# Mutating a minibinder against MutT

The target was the mutator protein MutT from Hyphomicrobiales.

Target sequence: MRPIVGAMAIVFRREEILMIRRAKDPEAGLWSLPAGKIELGETMQAAAVRELAEETAVVAVAQRVLAPVEAMERDEAGRIKYHIVITPVLCVWTSGEPFAGDDAAEARWVKLADVNQLNLVSSFNLARLIALAAAPEGGCANKPLPWG

Starting binder: SNEVEVMKEILEILEELYEKLKNGEITEEEYEEIQEELREKLEELKEKADKKNKEVQKFISMLKGQDEDNAFTEETTEIVVDFLKRVIAKLQ

This is the structural model for those sequences.
Amino acid sequence: MRPIVGAMAIVFRREEILMIRRAKDPEAGLWSLPAGKIELGETMQAAAVRELAEETAVVAVAQRVLAPVEAMERDEAGRIKYHIVITPVLCVWTSGEPFAGDDAAEARWVKLADVNQLNLVSSFNLARLIALAAAPEGGCANKPLPWG
Amino acid sequence: SNEVEVMKEILEILEELYEKLKNGEITEEEYEEIQEELREKLEELKEKADKKNKEVQKFISMLKGQDEDNAFTEETTEIVVDFLKRVIAKLQ
Repeated sequence: MRPIVGAMAIVFRREEILMIRRAKDPEAGLWSLPAGKIELGETMQAAAVRELAEETAVVAVAQRVLAPVEAMERDEAGRIKYHIVITPVLCVWTSGEPFAGDDAAEARWVKLADVNQLNLVSSFNLARLIALAAAPEGGCANKPLPWG
Repeated sequence: SNEVEVMKEILEILEELYEKLKNGEITEEEYEEIQEELREKLEELKEKADKKNKEVQKFISMLKGQDEDNAFTEETTEIVVDFLKRVIAKLQ
């Protein structure tokens, strides 16, 4: 058995982040971000925006790929229950209002200040990932042109 | 069904828009005409769509939010086209 490779969409709007409540195992009933398996021939960016649209009706464009995280859990015997390598993709919202389909139990904008009040997935440190993604991007938008 | 036929018509419009955006060969006037045609078809879809069909209602929700006239770039149109193809395939 091999690790599953997935992509996760991180979408901010103002002081909110788009979140879903998982409908399926692993971690059904817990809050996470839109995510799914990368299909053969699909880039990490394309997978993230496709899964975002499929799970939530939100359309966004990929901005940059963040460092991977692993969602992993062991049973009482120490055997791997699941192992997913998640490639987080920071996305910029363009349209769509959250609408949970059959693949998610809920989908909504969550205030960043309220994220820790939710029962979050625990197979990886989601709160830390959100905090890292929300940190200001240093200086790149304000760099002067080299020629004037 | 009627909603599937309207969705197929919307898909044709979006595929034309995608190709024009991809090729960079669209004027502002052409873009606005296509946007108006899409609005008319979306209103038709809203009338004909089964309110209980979550996949169709999700597609309708996808086109809400910010100003729809500014939502369609090459990349966002491709995302919407791919999603609509999957919805149509599920409903047939």

Every structure and binding outcome here was computed, and none was measured.

## E55K

The binder's Glu55, in helix 3, had no steady target contact. From what the model said, E55K likely enhanced binding, and this mutant became the reference. Lys55 made no steady contact either, but the binder's Lys58 and Gln66 gained hydrogen bonds to the target's Ala100 backbone and Ser95, respectively, while Gln66 left target Trp93. The charge reversal may have suited this acidic part of MutT.

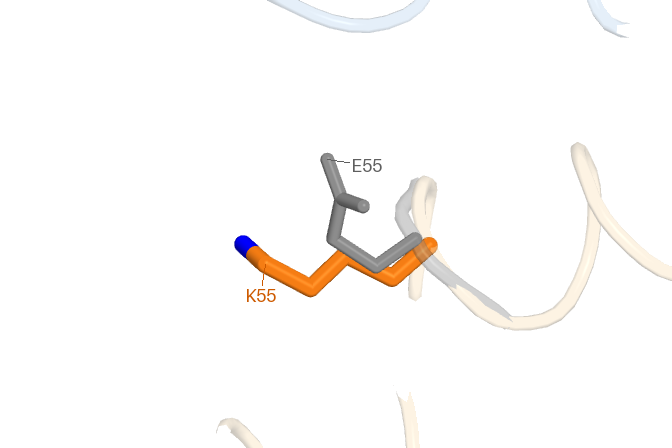
E55K, with no target residue near enough to draw; close-ups show old side chains in gray, new ones in orange and target residues in blue. These views use one predicted model apiece and draw its polar contacts as dashes; a bond that most other predictions lack is treated as absent in the text.

## K58R, M62R and E75Q

The binder's Lys58 hydrogen-bonded to the backbone of target Glu54 and Ala100 and formed a salt bridge with Asp103. Its Met62 lay against target Ala53, Ala57 and Val59, and its Glu75 against Val61. Predicted binding by this variant trailed far behind the reference, and no reliable pose emerged. Putting charged arginine on the nonpolar patch under Met62 was a plausible cause, though the mutations were not separated.

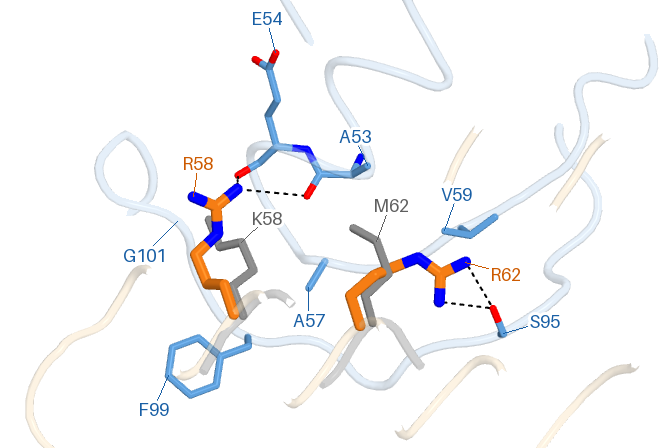
K58R and M62R near target Ala53, Glu54, Ala57, Val59 and Phe99.

## K54P and R86H

The binder's Lys54 touched target Gly101 and paired with Asp102, while its Arg86, in helix 4, formed salt bridges with target Glu39 and Glu54. The modelled complex with K54P and R86H was much looser than the reference. Pro54 only grazed the target, His86 had no steady partner, and binder helices 1 and 2 picked up contacts near MutT's C-terminus. Lost charge pairs or proline straining helix 3 could have been responsible.

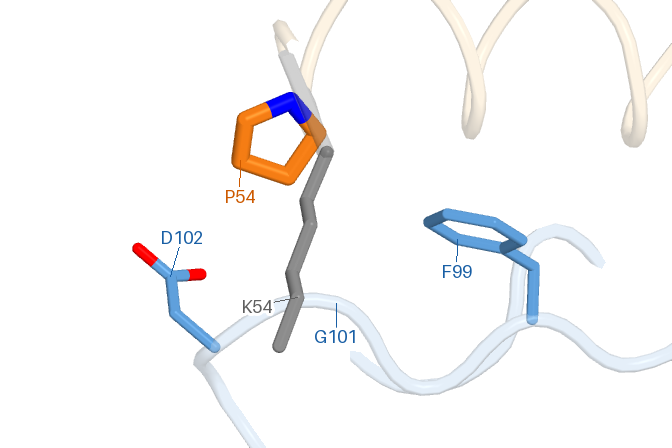
K54P beside target Phe99, Gly101 and Asp102.

## E29K and D69E

Neither the binder's Glu29, in helix 2, nor its Asp69, in helix 3, touched the target steadily. Here the pair raised predicted binding and became part of the reference. Glu69 reached target Trp93, presumably thanks to its extra methylene, while Lys29 stayed out of contact. Either could have helped, and the gain came despite the binder's Gln66 losing its bond to target Ser95 and its Arg86 losing target Glu39.

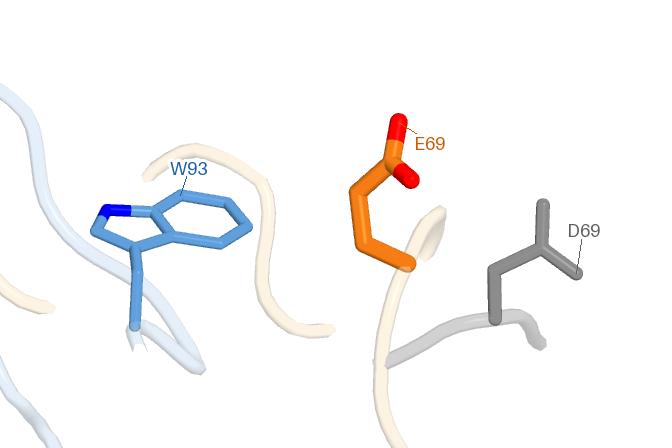
D69E beside target Trp93.

## K58Y

The binder's Lys58 still rested on target Ala57 and Phe99, with its backbone bonds and its salt bridge to Asp103. With K58Y, computed binding went down sharply. Tyr58 actually touched more of the target and hydrogen-bonded to the backbone from Phe99 to Gly101, although the salt bridge went and the binder's Ser61 lost its bonds to target Glu97. A rigid ring may have fitted poorly between the target's helix and loop despite those added contacts.

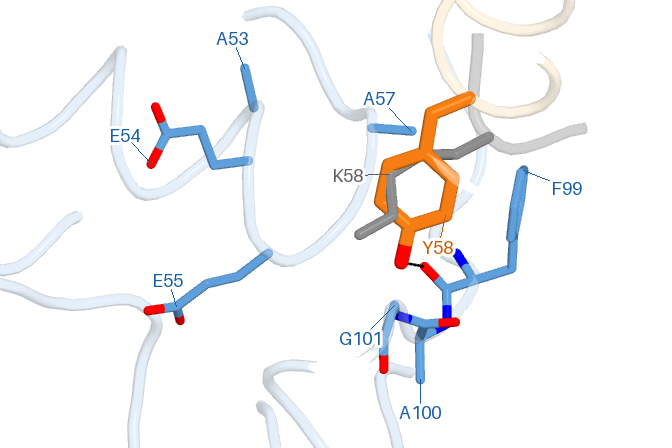
K58Y among target Glu54, Glu55, Ala57, Phe99, Ala100 and Gly101.

## E5R, L17M and E28K

The binder's Glu5 and Leu17, in helix 1, and Glu28, in helix 2, all lacked steady target contacts. On this prediction, the mutations together would make binding far weaker. The new residues also stayed off the target, but the binder's Lys58, Glu69 and Asn70 lost contacts with target Ala100, Trp93 and Thr94, respectively. How such distant mutations did that was unclear.

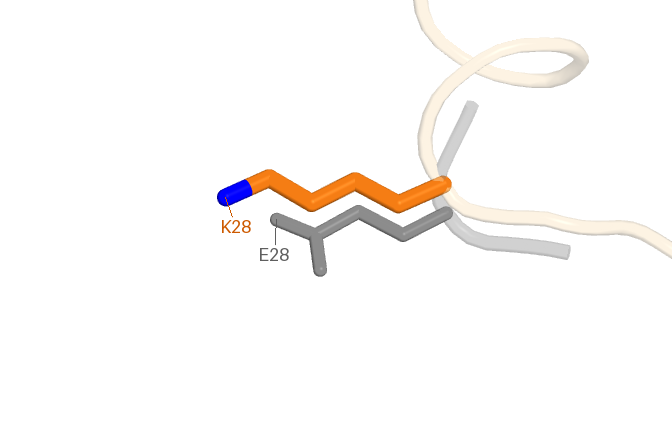
E28K, with no target residue close enough to show.

## E28K, K58M and D67I

Of these binder residues, only Lys58 engaged the target steadily, with Glu28 and helix 3's Asp67 making no lasting contact. The model indicated that this combination likely enhanced binding, so it became the reference.

Met58 nestled against target Glu54, Thr56, Ala57, Phe99 and Gly101, while Lys28 and Ile67 stayed free. The binder's Gln66 touched target Val59 and regained its bond to Ser95. As with tyrosine, the Asp103 salt bridge and binder Ser61's bonds to target Glu97 disappeared, so those were apparently dispensable. Flexible methionine may have fitted where a ring did not, but removing acidic side chains could also have helped.

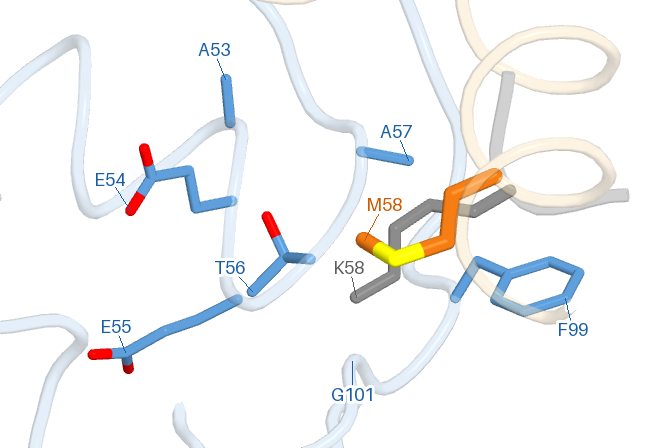
K58M among target Glu54, Thr56, Ala57, Phe99 and Gly101.

## Q66N, E69H and R86Y

The binder's Gln66 touched target Val59 and bonded to Ser95, its Glu69 lay on Trp93 and Ser95, and its Arg86 paired with Glu39 and Glu54. Modelled binding by this variant fell well short of the reference. Asn66 kept the hydrogen bond but lost the packing, His69 kept the same partners, and Tyr86 merely leaned on target Glu54. The missing salt bridges and shorter amide were both plausible causes.

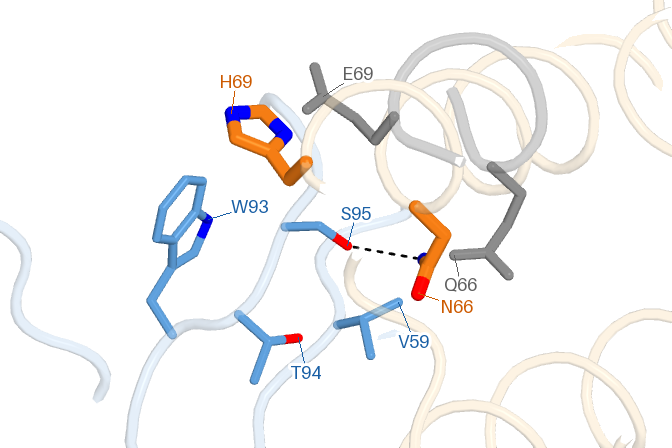
E69H and Q66N beside target Val59, Trp93, Thr94 and Ser95.

## M62N, F83Y and R86Y

The binder's Met62 covered target Ala53, Ala57 and Val59, its Phe83 sat on Ala53 and Glu54, and its Arg86 held the salt bridges. The complex bearing these mutations was predicted to be much looser than the reference. The model could not place the binder with confidence. Adding polar groups over the nonpolar patch while removing the positive charge may have cost too much at once.

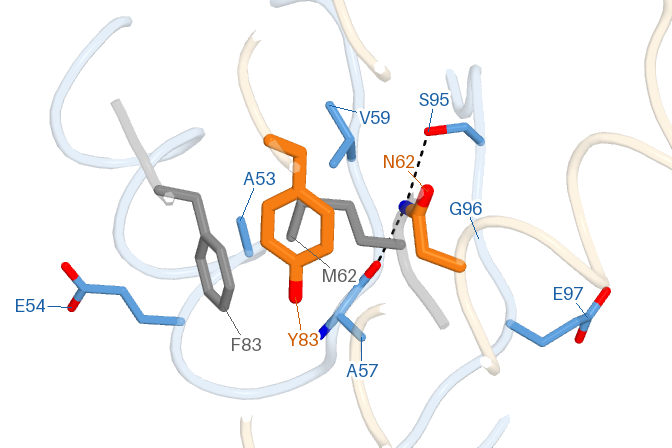
M62N and F83Y near target Ala53, Glu54, Ala57 and Val59.

## G65I

The binder's Gly65, in helix 3, just brushed target Ser95 and Gly96. Here G65I lowered computed binding steeply. Ile65 pressed against target Ser95, Gly96 and Glu97, but the binder's Gln66 lost target Val59, and its Glu69 lost Trp93 and Ser95. The branched side chain probably acted as a wedge where glycine had let the helix approach closely.

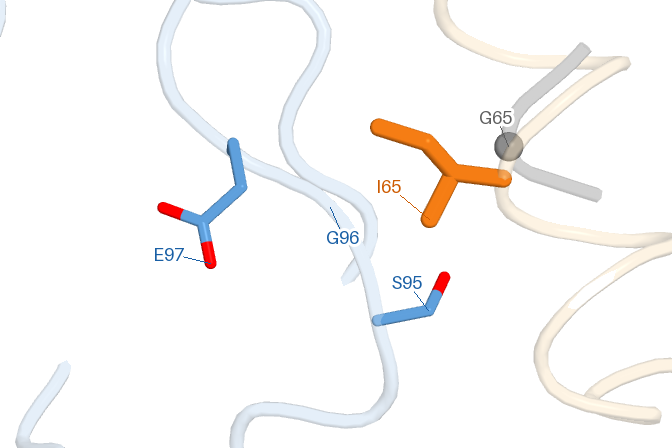
G65I against target Ser95, Gly96 and Glu97.

## M62I

The binder's Met62 spanned target Ala53, Ala57 and Val59. With M62I, predicted binding stayed put, and methionine was kept. Ile62 held target Ala57 and Val59 without reaching Ala53, and the binder's Gln66 traded its contact with target Val59 for a hydrogen bond to Thr94. Nonpolar character seemed to matter more here than exact shape.

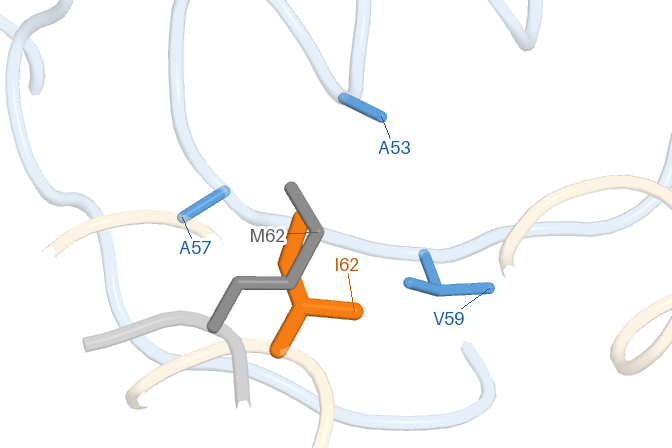
M62I beside target Ala53, Ala57 and Val59.

## E25T

The binder's Glu25 sat in a loop with no steady target contact. On this prediction, E25T would make binding no different, and the reference stood. Thr25 was equally uninvolved, suggesting that removing a negative charge was not automatically useful.

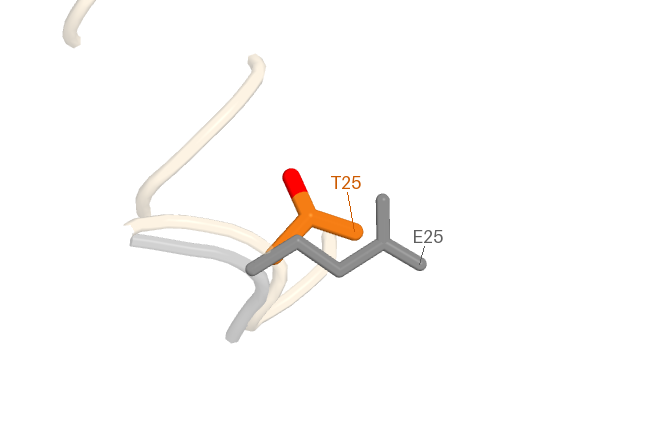
E25T, with no target residue within drawing range.

## K54L

The binder's Lys54 lay against target Gly101 and Asp102. From what the model said, K54L likely had no real effect on binding, so it was not adopted. Leu54 kept those partners and added target Phe99, while the binder's Lys55 bonded to the backbone of target Glu54. A hydrocarbon side chain apparently sufficed here, without the positive charge.

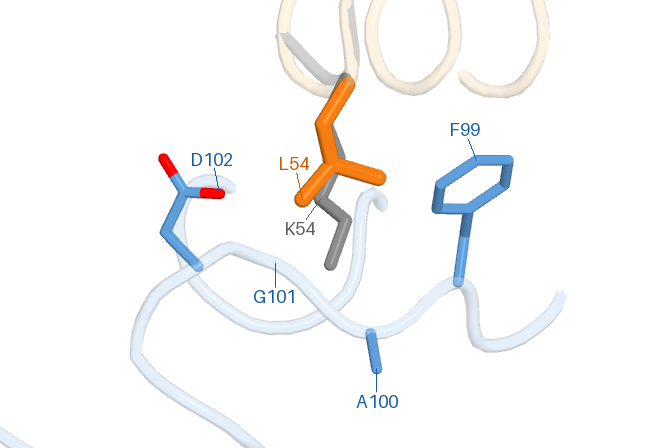
K54L along target Phe99, Ala100, Gly101 and Asp102.

## M62Q, E69D and E75F

The binder's Met62 covered the nonpolar patch, its Glu69 touched target Trp93 and Ser95, and its Glu75 rested on Val61. Computed binding by this variant lagged far behind the reference. Gln62 retained only target Val59, Asp69 only Ser95, and Phe75 hardly met Val61. Packing thinned at every mutated position, so no single mutation could be blamed.

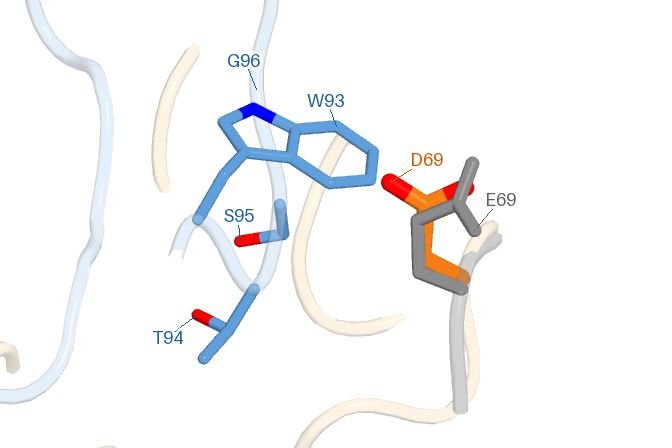
E69D near target Trp93, Thr94, Ser95 and Gly96.

## G65Q, A71L and I79W

The binder's Gly65 skimmed target Ser95 and Gly96, its loop residue Ala71 touched Thr94, and its Ile79, in helix 4, sat on Val49 and Val59. The modelled complex with these mutations was far looser than the reference, with no dependable pose. Every mutation added bulk at a close approach, making crowding a likely cause, in line with G65I.

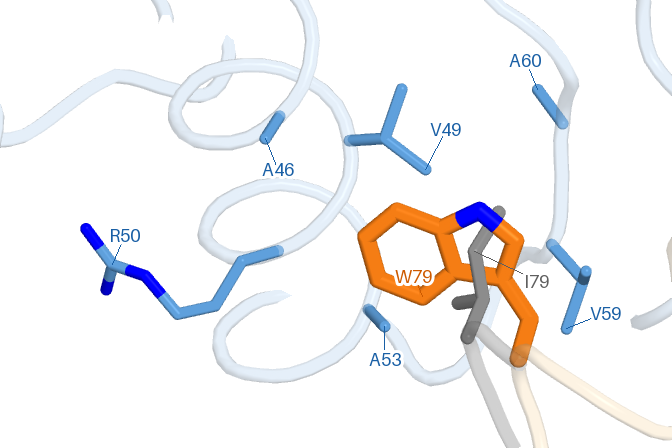
I79W near target Ala46, Val49, Arg50, Ala53 and Val59.

## E25T, S61Q and Q66N

The binder's Glu25 was free, its Ser61 grazed target Glu97 and Phe99, and its Gln66 contacted Val59 and Ser95. Here the combination lowered predicted binding. Gln61 gained packing against target Phe99, while Asn66 again kept only the bond to Ser95. E25T had been neutral alone, which pointed toward the helix 3 mutations without distinguishing between them.

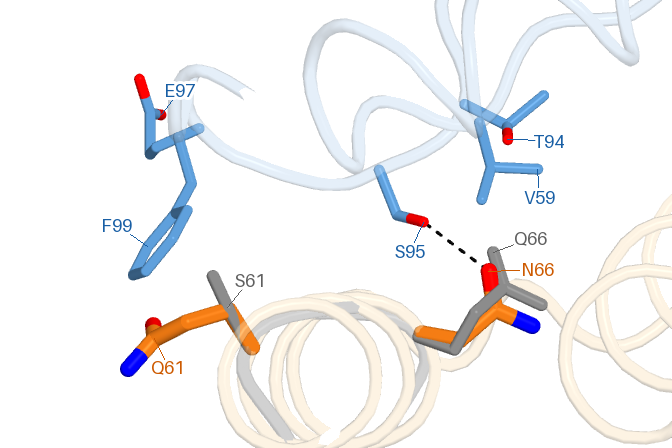
Q66N and S61Q near target Val59, Ser95, Glu97 and Phe99.

## L17M and M62I

The binder's Leu17 had no steady target partner, and its Met62 touched target Ala53, Ala57 and Val59. With both mutated, modelled binding stayed about level, and the reference was retained. Met17 made no steady contact, and Ile62 behaved as it had alone. L17M therefore looked harmless in this background.

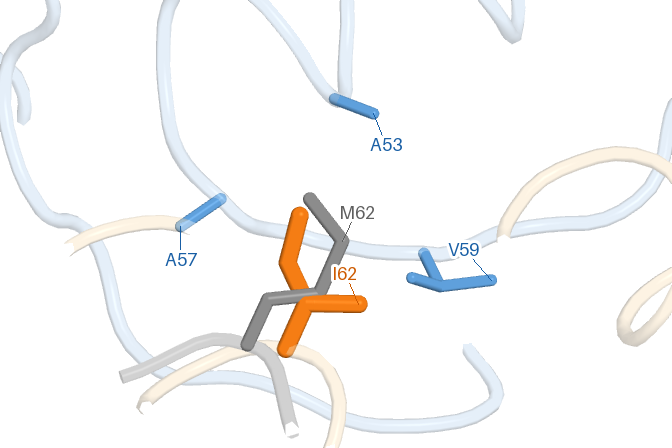
M62I next to target Ala53, Ala57 and Val59.

## E3Q, M62I and Q66P

The binder's Glu3, in helix 1, was out of contact, its Met62 lay on the nonpolar patch, and its Gln66 touched target Val59 and bonded to Ser95. On this prediction, these mutations would make binding much weaker. Gln3 stayed free and Ile62 covered the patch, but Pro66 lost the hydrogen bond and target Val59. The binder's Met58, Ala71 and Ile79 also shed contacts. Since M62I alone was tolerated, proline distorting helix 3 was the leading suspect.

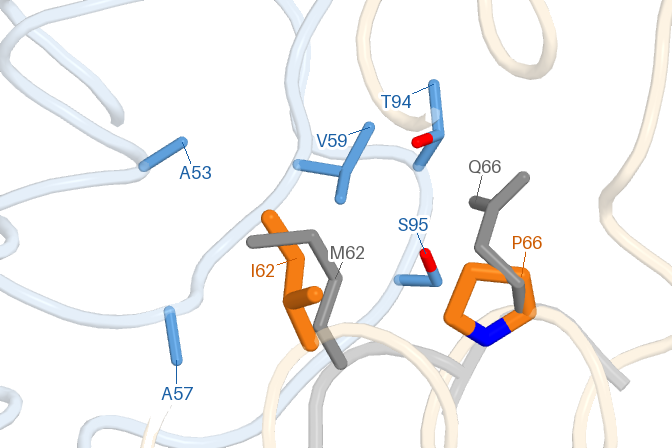
M62I and Q66P near target Ala53, Ala57, Val59, Thr94 and Ser95.

## The final design

The best design was the reference established by E28K, K58M and D67I, which also carried E55K, E29K and D69E. It had a confidently modelled interface and was predicted to bind far better than the starting binder.

Final binder: SNEVEVMKEILEILEELYEKLKNGEITKKEYEEIQEELREKLEELKEKADKKNKKVQMFISMLKGQIEENAFTEETTEIVVDFLKRVIAKLQ

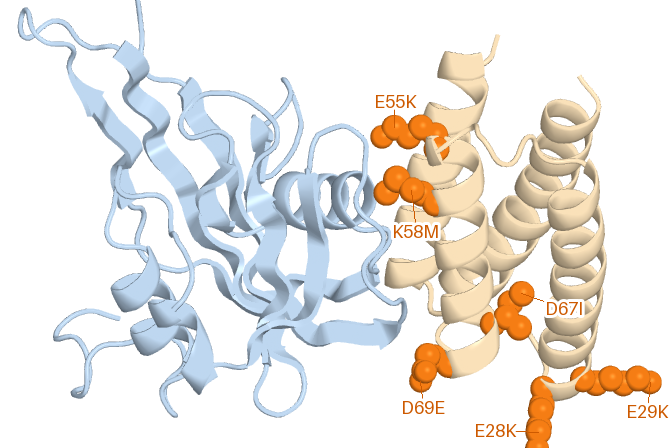
The final complex, with the target in pale blue, the binder in pale orange and side chains that differ from the start as orange spheres.

## What this target wants from a binder

The predictions favored nonpolar side chains from helices 3 and 4 over the target's Val49, Ala53, Ala57 and Val59. That meant methionine or isoleucine at binder position 62, supported by Ile79 and Phe83. At binder position 58, beside target Phe99, flexible methionine featured in the best design, whereas tyrosine was strongly disfavored. Position 54 accepted lysine or leucine.

Around that core, the favored binder had Gly65 leaving room for the target's loop, Gln66 reaching target Val59 and Ser95, Glu69 reaching Trp93, and Arg86 facing Glu39 and Glu54. Every mutant that shortened Gln66 or replaced Arg86 was predicted to bind worse, though each carried other mutations too. Removing negative charge helped at binder position 55, but made no predicted difference at position 25.

The clearest things to avoid were bulk at binder position 65 and a ring at 58. Combined mutants also argued, less directly, against polar residues at 62 and proline in helix 3. Extra contacts at a mutated residue were a poor guide by themselves, since both K58Y and G65I added them while predicted binding fell sharply.